# Fitting a minibinder to Mucin-6

A leucine set in a strand, with an arginine and a lysine nearby, marks the site on human Mucin-6 (MUC6) that this 85-residue minibinder faces. All structures and binding outcomes here are computed predictions, and none comes from an assay.

Target sequence: GHCSLEGGSFVTTFDARPYRFHGTCTYILLQSPQLPEDGALMAVYDKSGVSHSETSLVAVVYLSRQDKIVISQDEVVTNNGEAKWLPYKTRNITVFRQTSTHLQMATSFGLELVVQLRPIFQAYVTVGPQFRGQTRGLCGNFNGDTTDDFTTSMGIAEGTASLFVDSWRAGNCPAALERETDPCS

Starting binder: SMKRIRVYIEVEGDPEKIEEAALKIEEIAKELGVEVFVFYREEDGKTVVVILVEGDEEKVKEFVERVREILKELGAKVEVEEEEL

Co-folded model of the target and the binder:
């Protein structure tokens, strides 16, 4: 299965459903019981220009009980807040420079992440067949049916990308939490 | 030395009330200088809210104490699990 995060906040799910959104939060890309130690893949988006409506990918985060690997647009790779030299290895994960413009995170559990650093920061997620029907998040549920790829964190299939994406916020979203005009809540 | 820890706070309760508290929880994290993620996870067919916090041990423990009080006031069931980094 392949999921892509491309410029202008464009996403294509594991079931090949394309969508676009505007957001400045950290979002869950992928959760699955196939990821060890409560692993999750997350994406960080921020404003991409002078227009508040334009957002782009600025980092990808792999989070588990032992690790928080961050690959960011400034080309720095960290684990648990500490900058790491490449190639960087843990028990199950290797992060290395694939080309002058691409980094790769390879894992022993069927997840592969390729990050294009230049000219535009983009990410490409590949999962093995064991993930079929067992994924949640912005990359969809990988069940071969695009009609329910917009399933929220509460399990509701939505018809619009915005409600679906908002349900997968994972924190550090002051703009998203302040979208309502109630200053006293 | 400044020991870093990571704590998972797993919460069962009304998701709307917990989400309303998320602003307070994130403000506490900023005040204490700890990083926090608040997200949903599915466990055995149930939706569970996860509050993951990491940072300096003393600051994280203060965060956990303050957030536990907020969650207790909401009537939420709370399970806390610490991981050393």
């Amino acid at each position: 299965g392949h999921c892509s995060l491309e410029g202008g906040s464009f996403v294509t799910t594991f079931d090949a459903r394309p969508y676009r959104f505007h957001g400045t939060c950290t979002y869950i890309l992928l959760q699955s019981p196939q990821l060890p130690e409560d692993g999750a893949l997350m994406a960080v988006y921020d404003k991409s220009g002078v227009s508040h409506s334009e957002t782009s990918l600025v980092a990808v985060v792999y989070l588990s009980r032992q690790d928080k690997i961050v690959i960011s647009q400034d080309e720095v790779v960290t684990n648990n807040g500490e900058a790491k030299w490449l190639p960087y290895k843990t028990r199950n994960i290797t992060v290395f420079r694939q080309t002058s413009t691409h980094l790769q995170m390879a894992t022993s559990f069927g997840l592969e992440l390729v990050v294009q650093l230049r000219p535009i920061f983009q990410a490409y997620v590949t999962v093995g067949p064991q993930f079929r029907g067992q994924t949640r998040g912005l990359c969809g549920n990988f069940n071969g049916d695009t009609t329910d790829d917009f399933t929220t964190s509460m399990g509701i299939a939505e018809g619009t990308a915005s409600l679906f994406v908002d349900s997968w916020r994972a924190g550090n979203c002051p703009a998203a939490l302040e979208r309502e005009t109630d200053p006293c809540s | 030395s400044m020991k870093r820890i990571r704590v998972y706070i797993e919460v069962e309760g009304d998701p709307e009330k917990i989400e309303e508290a998320a602003l307070k929880i994130e403000e506490i994290a900023k005040e204490l200088g700890v990083e926090v993620f608040v997200f949903y996870r599915e466990e055995d067919g149930k939706t569970v809210v996860v509050i993951l916090v990491e940072g300096d041990e003393e600051k994280v423990k203060e965060f956990v104490e303050r957030v536990r009080e907020i969650l207790k006031e909401l009537g939420a069931k709370v399970e806390v699990e610490e991981e050393e980094l």

Each candidate makes swaps in the template, the best binder so far.

## The binder's second and third strands

Does V36I+Y40V weaken or strengthen binding? Binder V36 grazes target N172, while binder Y40 rests against target S153 and M154 and hydrogen-bonds through its backbone to target Q31.

Predicted binding weakens slightly, so the template stays. I36 makes only glancing contacts, and V40 bonds through its backbone to target R136 instead. Losing the packing against S153 and M154 may be the cost.

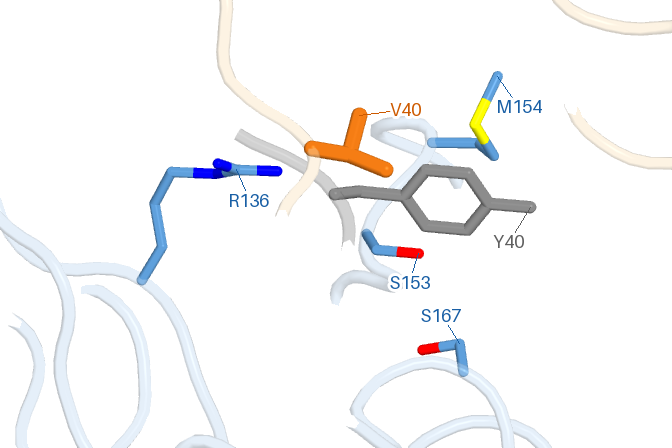
Y40V beside target R136, S153, M154 and S167, with the old side chain gray, the new one orange and target residues blue. Throughout, dashed lines are the polar contacts of just the one model drawn; some don't hold up in repeat predictions, and the text doesn't count them.

How does Y40V+L52Y affect binding? It shortens binder Y40 again and replaces binder L52, which touches target L63.

Predicted binding is about unchanged, and neither swap is kept. Y52 lies along target L63, S64 and R65 and hydrogen-bonds to the backbone of target E37, D38 and R65. These gains may offset the packing that V40 again gives up.

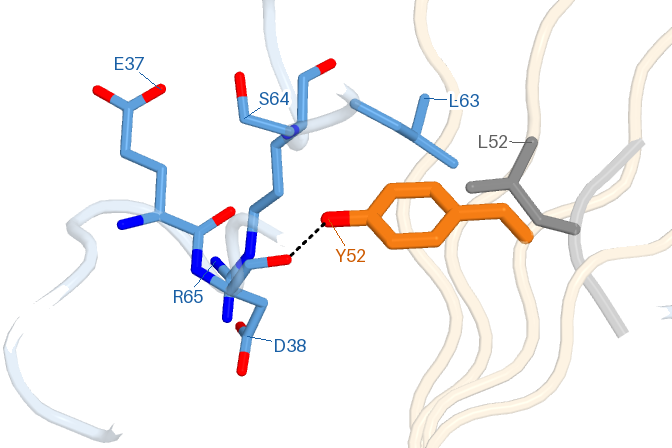
L52Y with target E37, D38, L63, S64 and R65.

Does L52W alone, replacing that leucine against target L63, make a better binder?

Yes, a far better one by prediction, and it becomes the template. W52 reaches both L63 and K68 on the target, although binder E54 loses its salt bridge to K68. The broad indole ring probably covers the leucine and the lysine's hydrocarbon stem together.

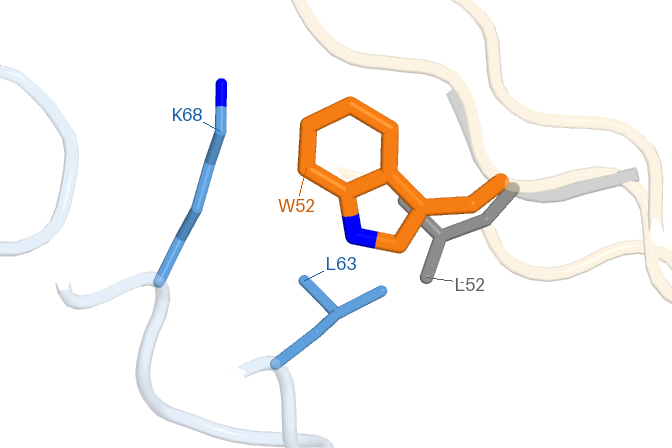
L52W with target L63 and K68.

## The binder's first helix and central strands

Is binding stronger or weaker with L23Y+Y40V+W52L? Binder L23 touches target A176, Y40 meets target S153 and M154, and W52 spans target L63 and K68.

It is predicted to be far weaker, and the template stands. Y23 only brushes the target, V40 loses target M154, and L52 misses target K68. Removing tryptophan likely explains much of this, though the other swaps may contribute.

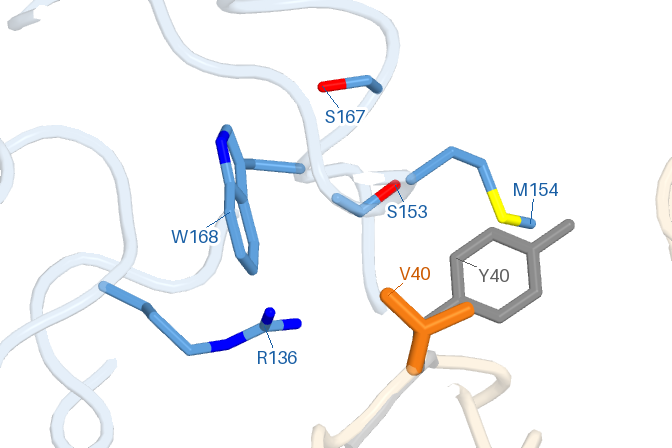
Y40V with target R136, S153, M154, S167 and W168.

What happens with F37L+Y40V+W52L? Alongside the same swaps at 40 and 52, it replaces binder F37, which contacts target T26, M42, L63, K68 and A170.

Modelled binding is impaired, and the candidate is dropped. L37 loses target L63 and K68, and L52 has no lasting contact, suggesting that the leucines leave this patch poorly covered.

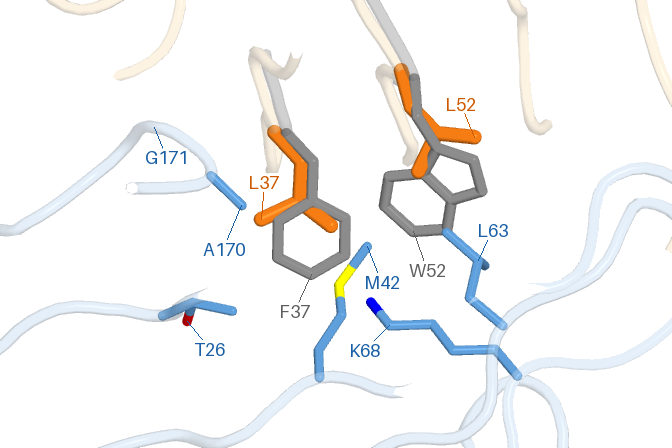
F37L+W52L with target T26, M42, L63, K68, A170 and G171.

Does F37Y+Y40V+W52L, which puts tyrosine at that same broad contact, improve the binder?

No, it is predicted to be worse and is set aside. Y37 keeps target T26, M42 and A170, while L52 touches only target L63. Neither reaches target K68, a plausible cost, but tyrosine's own effect is not isolated.

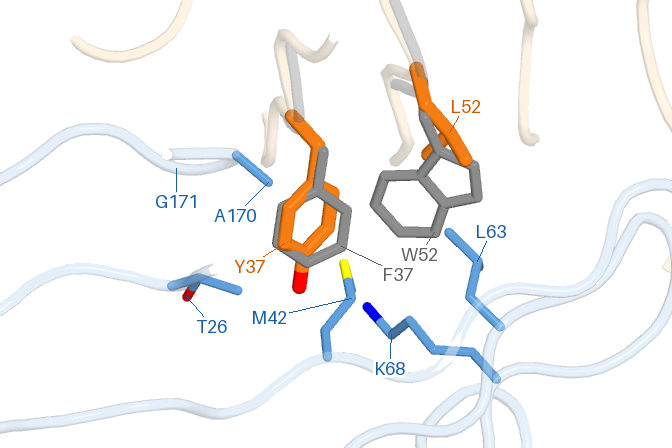
F37Y+W52L with target T26, M42, L63, K68, A170 and G171.

## Across the binder's sheet

Does Y8W+Y40I strengthen or weaken binding? Binder Y8 hydrogen-bonds to the backbone of target S64 and leans on target R65, while binder Y40 sits against target S153 and M154.

Predicted binding strengthens, and both swaps join the template. W8 trades the hydrogen bond for contact across target L63, S64 and R65. I40 preserves the tyrosine's contacts, and binder E42 gains a salt bridge to target R136. Wider cover of L63 may help, but neither swap can be credited alone.

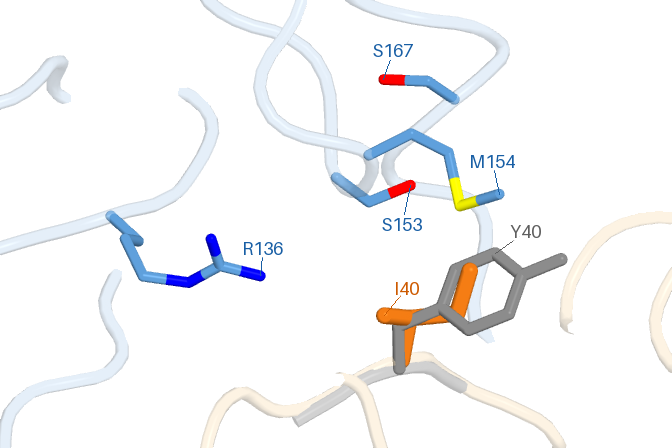
Y40I with target R136, S153, M154 and S167.

What does A22S+F39Y+E79T do to binding? Binder F39 touches target I28, L63 and A170, whereas binder A22 and E79 make no consistent contact.

Computed binding stays about level, so the template is retained. Y39 exchanges target L63 for M42, while S22 and T79 remain unengaged. New salt bridges from binder E19 and K30 to target R169 and E178, respectively, bring no evident net benefit.

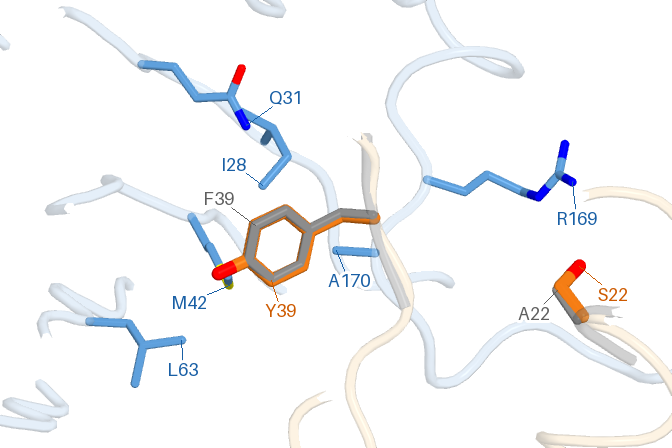
F39Y+A22S with target I28, Q31, M42, L63, R169 and A170.

Is W8Y+W52L an improvement? Both binder tryptophans touch target L63, with W8 also meeting target S64 and R65, and W52 target K68.

No, predicted binding is far worse, and the tryptophans stay. Y8 regains its hydrogen bond but leaves target L63, L52 misses target K68, and binder F37 loses both. The restored salt bridge from binder E54 apparently cannot replace this packing.

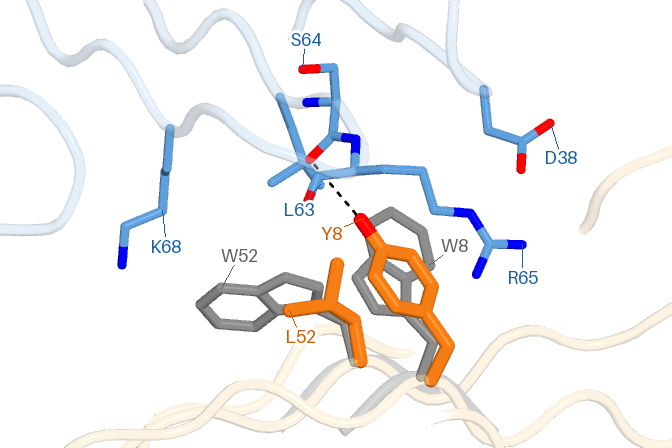
W8Y+W52L with target D38, L63, S64, R65 and K68.

Does I40V+W52L loosen or tighten binding? Binder I40 lies against target S153 and M154, and W52 against target L63 and K68.

It loosens in the prediction, and the swaps are discarded. V40 loses target M154, L52 loses target K68, and binder F37 again parts from target L63 and K68. This suggests that W52 also helps seat the neighbouring ring.

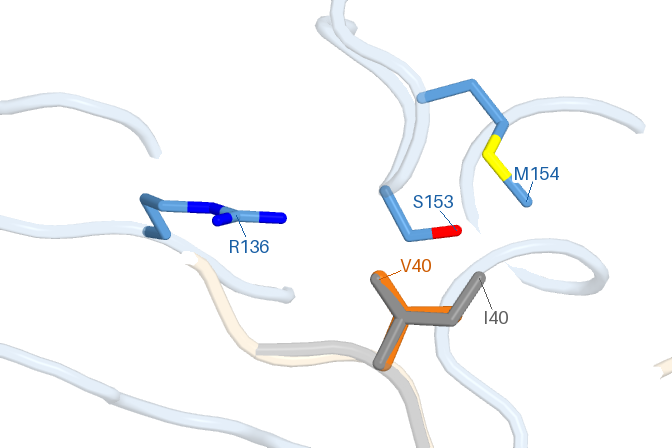
I40V with target R136, S153 and M154.

How does W8Y+I40V+W52F fare? It replaces both binder tryptophans around target L63, plus the isoleucine against target S153 and M154.

Predicted binding is greatly impaired, leaving the template in place. Y8 turns to target D38 and R65, V40 keeps only a backbone bond, now to target R136, and F52 meets target L63, S64 and R65 but not K68. Smaller rings seem to settle differently, though the valine may share the blame.

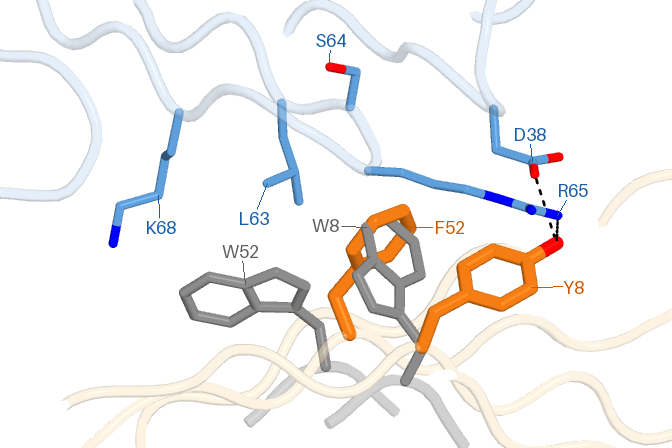
W8Y+W52F with target D38, L63, S64, R65 and K68.

## Around target T26 and M42

Does A22S+F37Y+F39Y make a better binder? Binder A22 has no steady partner, F37 touches target M42, L63 and K68, and F39 touches target I28, L63 and A170.

Yes, slightly, by prediction, and this becomes the template. Y37 adds target T26, Y39 gives up target L63, and S22 stays unengaged. Since A22S+F39Y made little difference alongside E79T, F37Y is a plausible source of the gain, though it is not tested alone.

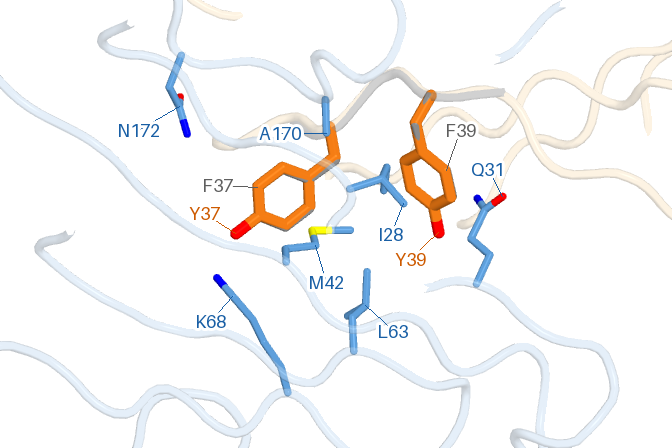
F37Y+F39Y with target I28, Q31, M42, L63, K68, A170 and N172.

Does Y37N, removing the binder ring against target T26, M42, L63 and K68, weaken or strengthen binding?

Predicted binding weakens sharply, so tyrosine remains. N37 contacts only target A170, hydrogen-bonding to its backbone, while binder V38 loses its own backbone bond there. Asparagine is probably too small and polar for this largely nonpolar surface.

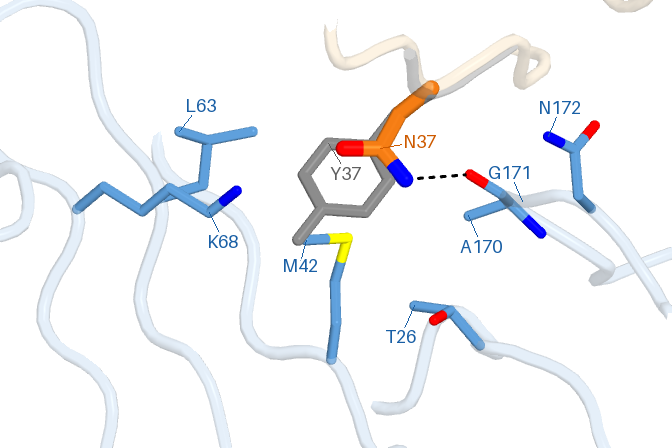
Y37N with target T26, M42, L63, K68, A170, G171 and N172.

What is the effect of W8L+Y37W+W52I? These binder residues surround target L63, with W8 also reaching target S64 and R65, Y37 target T26, M42 and K68, and W52 target K68.

Modelled binding is severely impaired, and the candidate is rejected. L8 retains only target R65, and I52 only target L63. W37 trades target T26 for A170, and binder I40 loses target S153 and M154. A bigger ring at 37 apparently cannot make up for smaller neighbours.

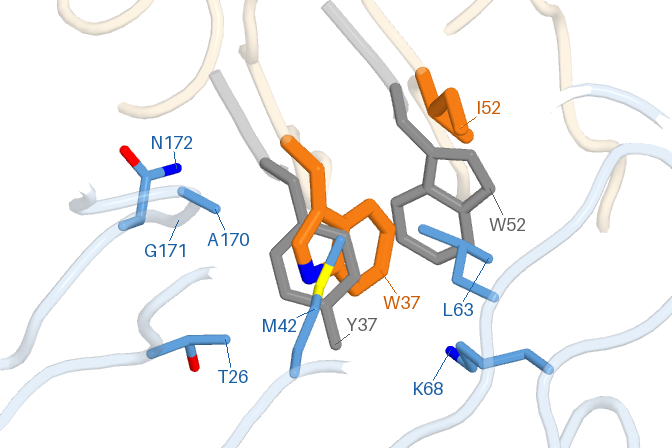
Y37W+W52I with target T26, M42, L63, K68, A170, G171 and N172.

## The whole interface

The best design carries Y8W+A22S+F37Y+F39Y+Y40I+L52W and is predicted to bind far better than the start.

Final binder: SMKRIRVWIEVEGDPEKIEEASLKIEEIAKELGVEVYVYIREEDGKTVVVIWVEGDEEKVKEFVERVREILKELGAKVEVEEEEL

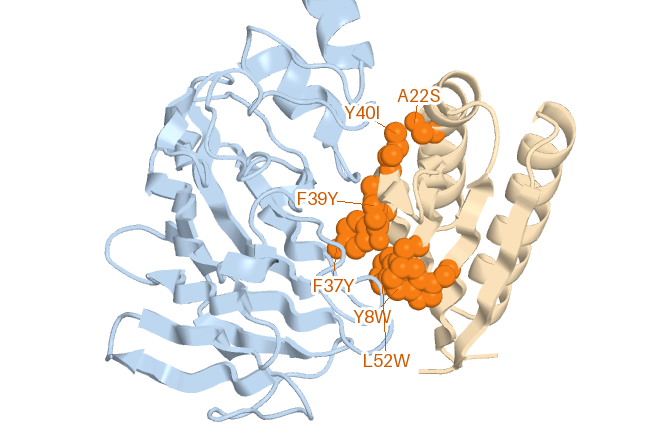
The final complex, with the target pale blue, the binder pale orange and side chains that differ from the start as orange spheres.

The predictions favor large aromatic side chains gathered around target L63. Tryptophan at binder position 52, also covering target K68, has the clearest support. Position 37 suits tyrosine or phenylalanine, and position 8 appears to suit tryptophan, though that evidence comes from combined swaps. Position 39 accepts phenylalanine or tyrosine against target I28, while isoleucine or tyrosine at 40 reaches target M154.

They disfavor asparagine at 37 and shrinking the tryptophans, even when hydrogen bonds or salt bridges appear in exchange. Valine at 40, though never tested alone, consistently misses target M154 and features in no predicted improvement.